# Designing a minibinder against a MepB family protein

The target is a MepB family protein from a Flavobacteriaceae bacterium.

Target sequence: MNNSALFTHQTITLISALTNTHFSEITEFIIEKESQKYKACSLKLKEKQIIYRHAHTTPKKVGQFVTFWKRDTNKQTAPLSESDTFDYFIIVTEKDTNIGYFKFPKLILIEKGIISSEHKEGKRGFRVYPPWDIASNKQALNTQKWQLNYFVQSSKNQNYSND

Starting binder: EEDEESEEDEESEEEKFPLSFIFDELLELFSDYVDSDDVDEPRMYRLLPKLARRIRRVVRRNPDWTEEQVKAFQAVKFDRLMAAQ

Predicted starting complex, target first:
């Protein structure tokens, strides 16, 4: 199995396990050209268009970082926008024995300024705060508070339910 | 101009560390550096893409570098950029 086939198999297997979804419901899997550091791909999950990433811990700050950008028509980096086609942004987070994922609908990403809208430019990367990352400043606590509404926690031994 | 260095695209089919990898590493370093969640600080729009291109040229000249060596080089160059600001 070559590296692309191995990555595809591993990612589909992980998504199937985390979402408790049969692998036959994961289709149209595409490895993205950019942001492969964050295991960037797109896929359909039960007919919903998914942008997928795996976030990283960083040495100095609580939370986990992920990039989320594209190249615009001038080949410059740009945030995604409301006009880009996808239904959910799935971000897998993992630390020690904890694993889970955020499932952000496009609308919340617009509302929170993560992707561009008519009046506000989005971001090229942002930090997520799964429940095991203990935010200690006001800004991070406020961010974690709304993000956790979209979080599904699982365990590597599968003691937790997922969607 | 922050173009993707088009002449390098013509030779980069087997590139281990493409510009996007280098840029993502710099964004990650910056995210750990700033006090906020926002990596799109206007100063960084101008500076990080230029640094990424410079780093890529050096990385291309050192094809035997491991990922760890590339990341270490990026961290040194990032720290120098921040200290100069």
């Amino acid at each position: 199995m070559n590296n692309s086939a191995l990555f595809t198999h591993q990612t589909i297997t992980l998504i199937s396990a985390l979402t408790n979804t049969h692998f036959s419901e994961i289709t149209e899997f595409i490895i993205e050209k950019e942001s492969q550091k964050y295991k960037a791909c797109s896929l359909k999950l039960k007919e919903k268009q998914i942008i997928y990433r795996h976030a990283h811990t960083t040495p100095k700050k609580v939370g986990q970082f992920v990039t989320f950008w594209k190249r615009d028509t001038n080949k410059q980096t740009a945030p995604l926008s409301e006009s880009d086609t996808f239904d959910y942004f799935i971000i897998v987070t993992e630390k020690d024995t904890n694993i889970g994922y955020f499932k952000f609908p496009k609308l919340i990403l617009i509302e929170k300024g993560i992707i561009s809208s008519e009046h506000k430019e989005g971001k090229r990367g942002f930090r997520v705060y799964p429940p095991w990352d203990i935010a200690s400043n006001k800004q991070a606590l406020n961010t974690q508070k709304w993000q956790l509404n979209y979080f599904v926690q699982s365990s590597k031994n599968q003691n937790y339910s997922n969607d | 101009e922050e173009d993707e260095e088009s002449e390098e695209d013509e030779e980069s089919e087997e590139e281990k560390f493409p510009l996007s990898f280098i840029f993502d590493e710099l964004l990650e370093l910056f995210s750990d550096y700033v006090d906020s969640d926002d990596v799109d600080e206007p100063r960084m729009y101008r500076l990080l893409p230029k640094l990424a291109r410079r780093i890529r040229r050096v990385v291309r000249r050192n094809p035997d570098w491991t990922e760890e060596q590339v990341k270490a080089f990026q961290a040194v160059k990032f720290d120098r950029l921040m200290a100069a600001q």

All structures and binding outcomes here are computed predictions, not laboratory measurements.

## Round 1: E25W and D35E

Is this variant predicted to bind less well than the starting design? Yes, much less well. On binder helix 2, Trp25 still lies against target Lys37 but cannot form Glu25's salt bridge. The longer loop residue Glu35 reaches target Tyr129 with a hydrogen bond. However, the binder shifts, and its Ser20 and Glu28 lose contacts, which may outweigh that gain.

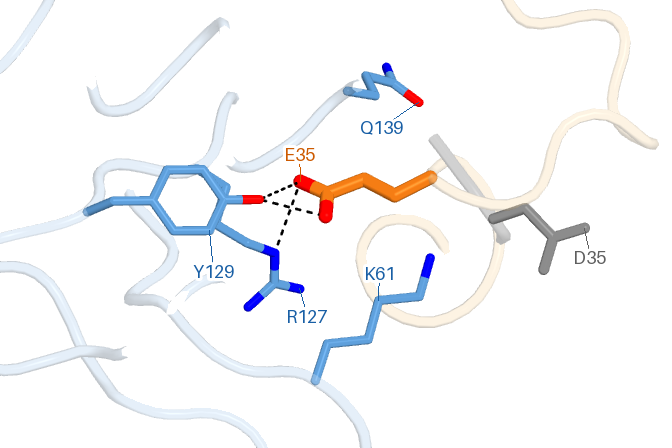
D35E (old side chain gray, new orange) with target Lys61, Arg127, Tyr129 and Gln139 in blue. Here and below, any dashes link polar atoms that lie close in one sampled model; a bond that most other predictions lack is treated as absent in the text.

## Round 2: E4G and E25I

Are these swaps expected to favor binding? No, they are unfavorable. The binder's loop residue Glu4 only grazed target Lys75, and glycine has no stable contact. Ile25 keeps the packing on target Lys37 without the charge pairing. As in round 1, binder Glu28 loses its hydrogen bond to target Tyr38, a possible shared cause.

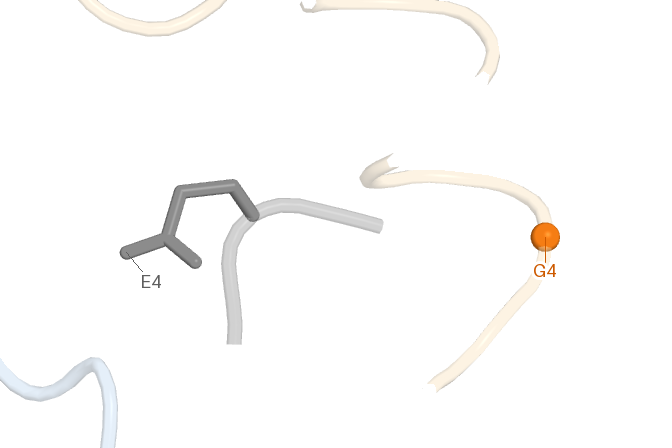
E4G, with the old binder overlaid on the new pose and no target residue within range.

## Round 3: D3P and S36E

Does this variant show enhanced predicted affinity? No, it is comparable. Binder position 3 stays free of the target. Loop residue Ser36 bonded to target Lys61 through its backbone, while Glu36 merely brushes it. Binder Leu27 gains packing on target Arg124, perhaps compensating. The starting design remains the current lead.

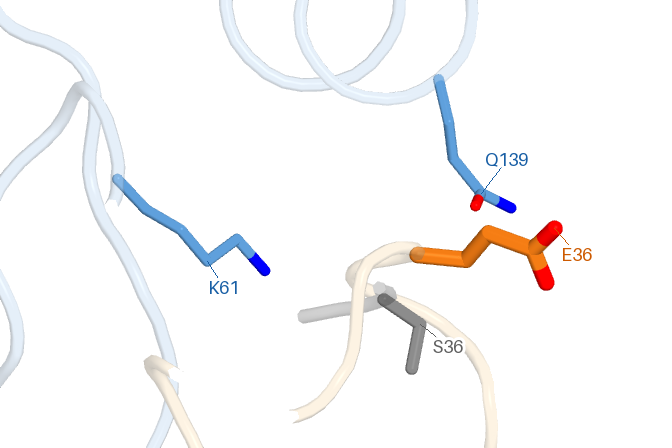
S36E with target Lys61 and Gln139.

## Round 4: E4D and E25Y

Is this variant predicted to bind worse? No, better, and it becomes the current lead. Neither Asp4 nor Tyr25 holds a lasting target contact, so position 25's salt bridge to target Lys37 appears dispensable. Elsewhere, binder Glu41 and Tyr45 engage target Lys123, and binder Leu27 meets target Arg124, though some loop hydrogen bonds disappear. Any benefit seems indirect and cannot be assigned to either swap.

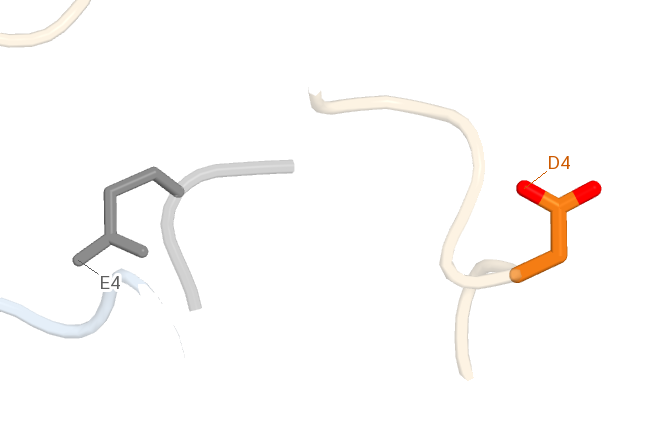
E4D, with the old binder overlaid on the new pose and no target residue nearby.

## Round 5: E28Y and Y45Q

What is the expected outcome against the current lead? Binding is likely impaired. On binder helix 2, Tyr28 rests on target Thr58 and Pro59 but gives up Glu28's contacts with target Lys37, Tyr38 and Phe65. On helix 3, Gln45 adds hydrogen bonds but loses the aromatic ring's packing on target Arg124. Either loss could matter.

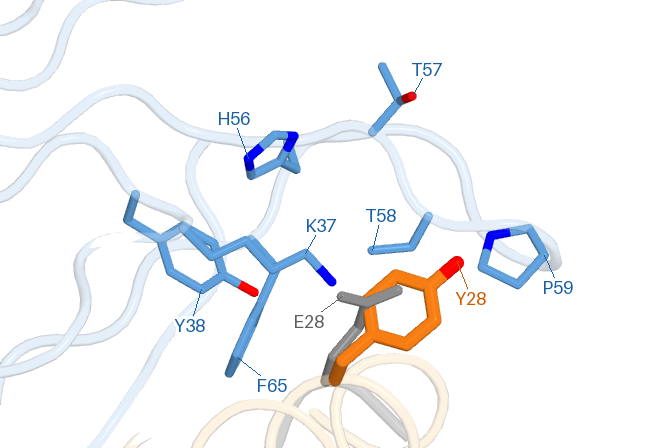
E28Y with target Lys37, Tyr38, His56, Thr57, Thr58, Pro59 and Phe65.

## Round 6: S20I and Y45E

Does this variant bind less well in the prediction? Yes, far less well. Binder Ser20, on helix 2, hydrogen-bonded to target Glu34 and nestled against target Trp69. Branched isoleucine does neither. Glu45 hardly reaches target Arg124 despite their opposite charges, suggesting that charge alone cannot replace Tyr45's packing.

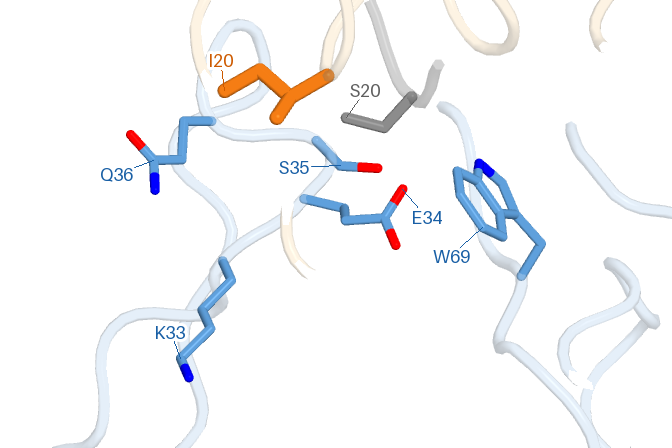
S20I with target Lys33, Glu34, Ser35, Gln36 and Trp69.

## Round 7: F23L and E28D

Could you say whether this pair favors predicted binding? No, it is strongly unfavorable. Leu23, on binder helix 2, retains target Trp69 and Thr77 but loses Phe23's contact with Arg124. Asp28 keeps only the salt bridge to target Lys37, dropping Tyr38, Thr58 and Phe65. Both smaller side chains plausibly leave the interface underfilled.

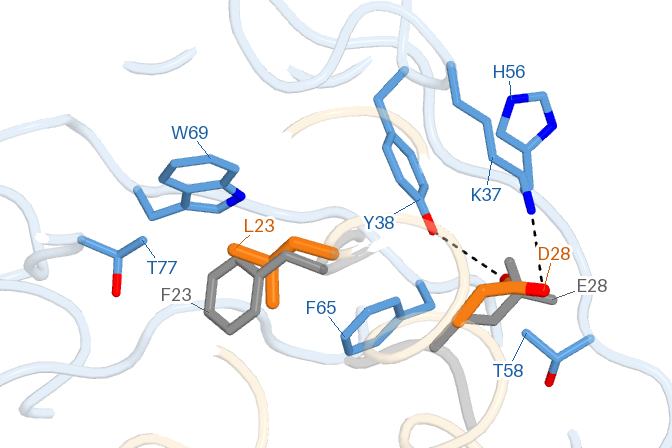
F23L and E28D with target Lys37, Tyr38, His56, Thr58, Phe65, Trp69 and Thr77.

## Round 8: D32E and Y45K

Is computed affinity enhanced over the current lead? No, it is diminished. Like Asp32 on binder helix 2, Glu32 grips the target's Thr58–Lys61 loop, but the longer acid loses the salt bridge to target Arg127. Lys45 pairs with target Glu121 yet stops packing on target Lys123, which also loses its bridge to binder Glu41.

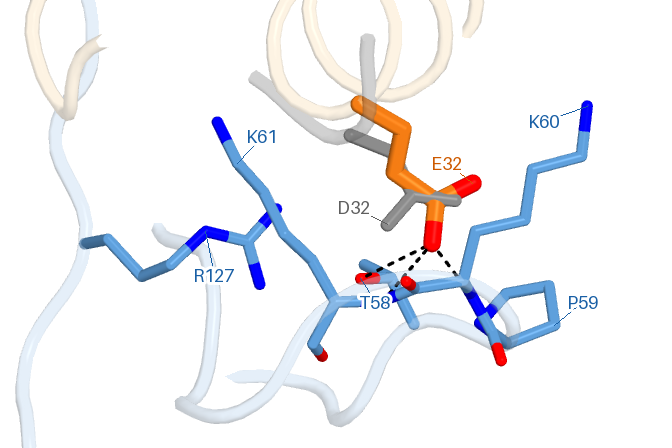
D32E with target Thr58, Pro59, Lys60, Lys61 and Arg127.

## Round 9: S20K and F23D

Is this variant expected to bind worse? Yes, worse. Lys20 only skims target Glu34, losing serine's hydrogen bond. Asp23 pairs with target Arg71, but sits near the like-charged Glu34 and abandons Trp69 and Arg124. The binder shifts, suggesting that charges substitute poorly for close packing here.

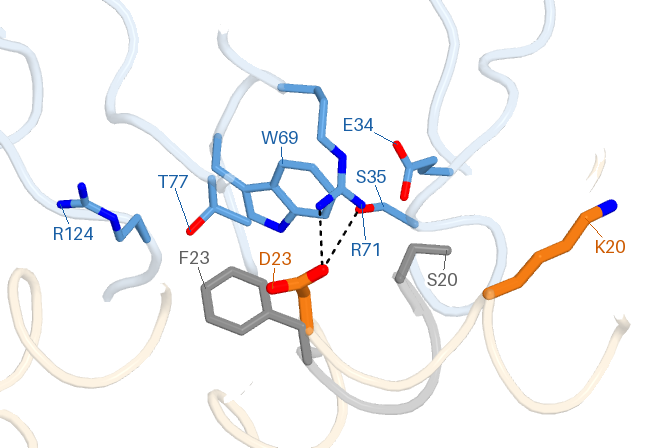
S20K and F23D with target Glu34, Ser35, Trp69, Arg71, Thr77 and Arg124.

## Round 10: E11L and Y45W

How should binding compare with the current lead? It is likely impaired. Binder loop position 11 has no persistent contact before or after. Trp45 keeps Tyr45's packing on target Lys123 and Arg124 and adds Gly125, but binder Ser20, Asp24 and Glu28 lose contacts. The larger ring may unsettle helix 2 from a distance.

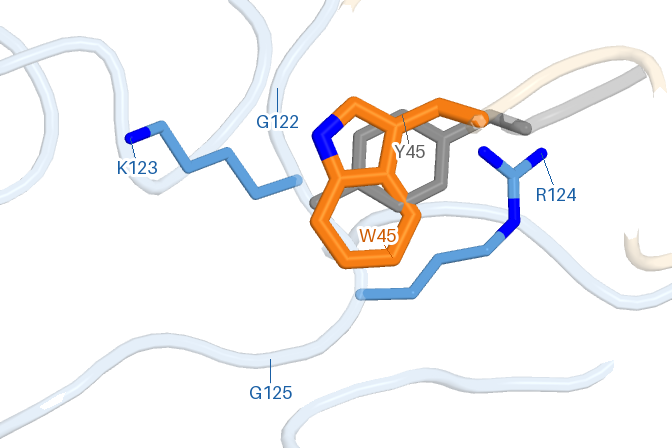
Y45W with target Gly122, Lys123, Arg124 and Gly125.

## Round 11: E13R and Y33W

Is this variant modelled to bind less well? Yes, less well. Binder Glu13, in a loop, and Tyr33, on helix 2, only brushed target Lys33 and Lys61 respectively, and their replacements make no firm contact. Binder Ser20 and Glu41 lose polar bonds, but the local contacts do not explain why.

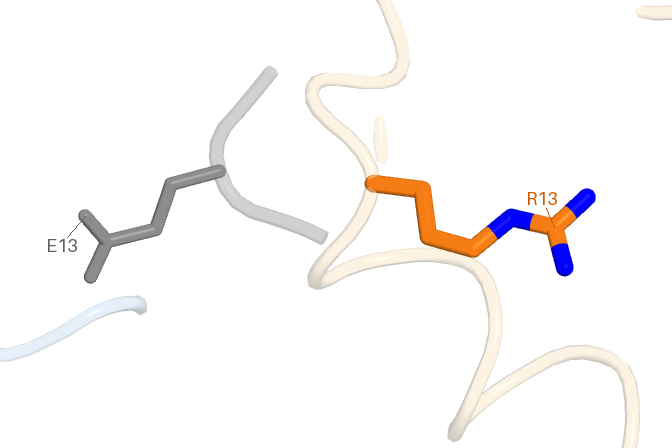
E13R, with the old binder overlaid on the new pose and no target residue close by.

## Round 12: S20A and D32E

Would these swaps help predicted binding? No, they are unfavorable. Ala20 preserves the packing on target Glu34 and Trp69 but lacks the hydroxyl that bonded to Glu34. Glu32 again misses target Arg127 and also drops a hydrogen bond to the backbone of target Lys61. Their separate costs are unknown.

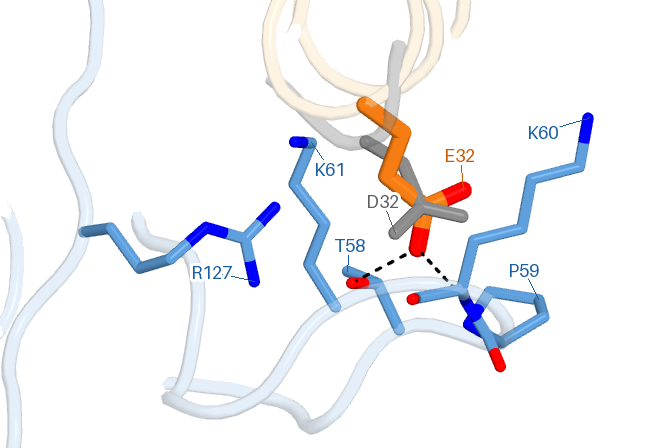
D32E with target Thr58, Pro59, Lys60, Lys61 and Arg127.

## Round 13: E28M and P49E

Does this variant show enhanced predicted affinity? Yes, and it becomes the current lead. Met28 gives up Glu28's polar bonds to target Lys37 and Tyr38, but its flexible, nonpolar chain covers target Thr58, Pro59 and Phe65. On binder helix 3, Pro49 scarcely met target Thr77. Glu49 packs against target Gln76 and Thr77 and hydrogen-bonds to the latter's side chain and backbone. Removing proline may also steady the helix. Either swap, or both, could be responsible.

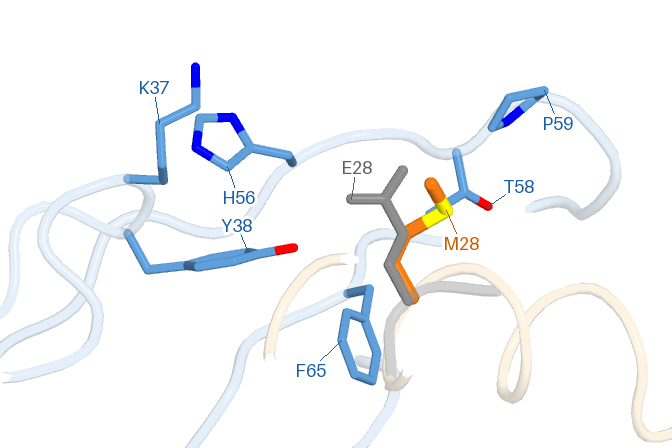
E28M with target Lys37, Tyr38, His56, Thr58, Pro59 and Phe65.

## Round 14: E11Q and D32E

Is this variant predicted to bind worse? No, about equally, so the current lead stays. In that lead, binder Glu11 pairs with target Arg71 but lies near the acidic target Glu34. Gln11 sheds both attraction and repulsion. Glu32 loses the bridge to target Arg127 once more, so that bridge seems not to be essential in this setting.

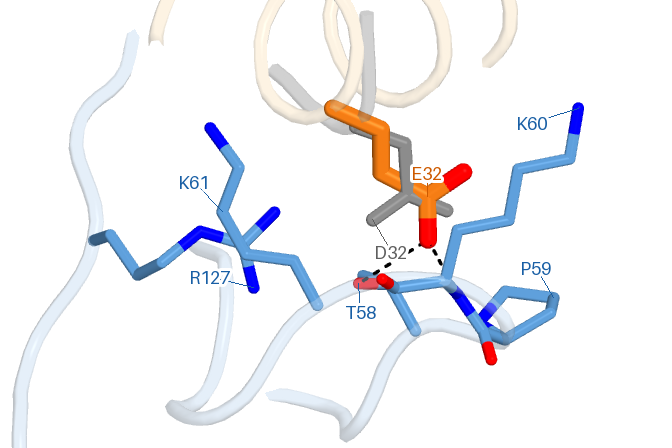
D32E with target Thr58, Pro59, Lys60, Lys61 and Arg127.

## Round 15: L27I and E67Q

What binding outcome is expected relative to the current lead? It is likely impaired. Leu27, on binder helix 2, spans target Phe65, Thr67 and Arg124, whereas isoleucine, which branches nearer the backbone, touches only Phe65. Position 67, on binder helix 4, stays clear of the target, making the altered shape at 27 the likelier cause.

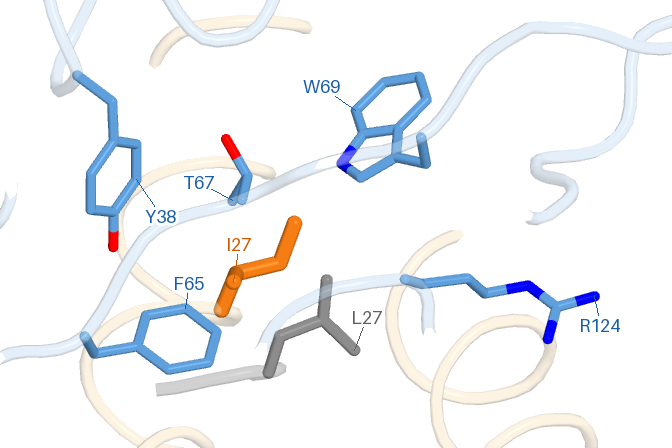
L27I with target Tyr38, Phe65, Thr67, Trp69 and Arg124.

## Round 16: V34N and Y45F

Is this variant computed to bind less well? No, just as well, and the current lead is kept. Binder loop residue 34 bonds to target Lys61 through its backbone, which asparagine preserves. Phe45 packs on target Lys123 and Arg124 as tyrosine does, suggesting that the ring matters more than its hydroxyl.

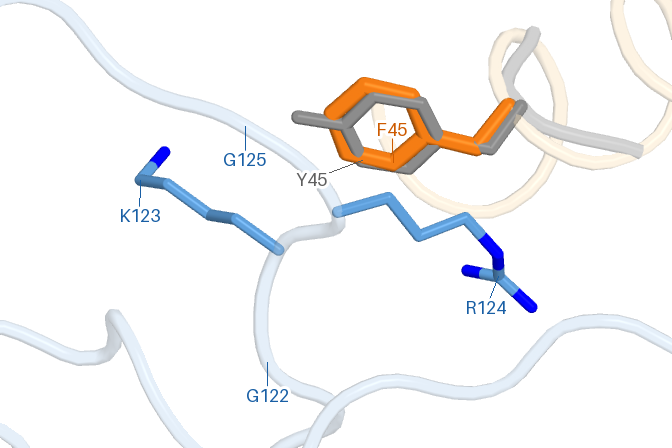
Y45F with target Gly122, Lys123, Arg124 and Gly125.

## What does this target want from a binder?

The best design comes from round 13 and carries E4D, E25Y, E28M and P49E. It is predicted to bind far better than the start, with a confidently modelled interface.

Final binder: EEDDESEEDEESEEEKFPLSFIFDYLLMLFSDYVDSDDVDEPRMYRLLEKLARRIRRVVRRNPDWTEEQVKAFQAVKFDRLMAAQ

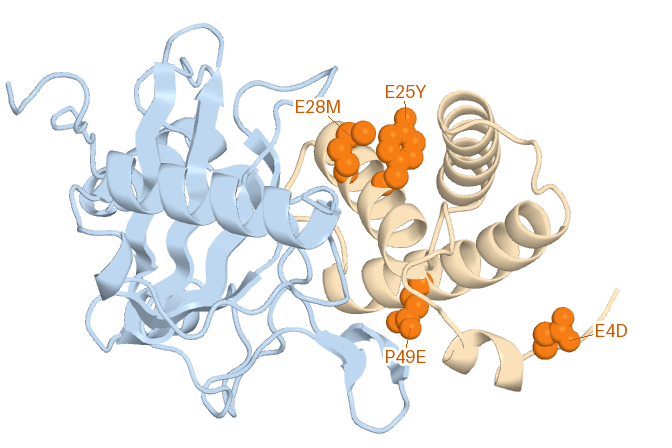
The final complex, with the target pale blue, the binder pale orange and the changed side chains as orange spheres.

Since the swaps came in pairs, preferences at single positions are inferences. The predictions favor a binder helix 2 that lays Phe23, Leu27 and Met28 over target Trp69, Phe65 and their neighbors. Short polar side chains surround this core. Binder Ser20 sits beside target Glu34, binder Asp24 hydrogen-bonds to target Ser35, Thr67 and Trp69, and binder Asp32 holds the target's Thr58–Lys61 loop and Arg127. Glutamate at 32 is tolerated in one pairing but is never part of a gain.

On binder helix 3, they favor tyrosine or phenylalanine at 45 against target Lys123 and Arg124, and glutamate at 49 for hydrogen bonds to target Thr77. Salt bridges to target Lys37 appear optional.

The predictions disfavor losing the small hydroxyl side chain at binder position 20, shrinking or charging Phe23, isoleucine at 27, aspartate or tyrosine at 28, and a polar, charged or oversized replacement for the ring at 45.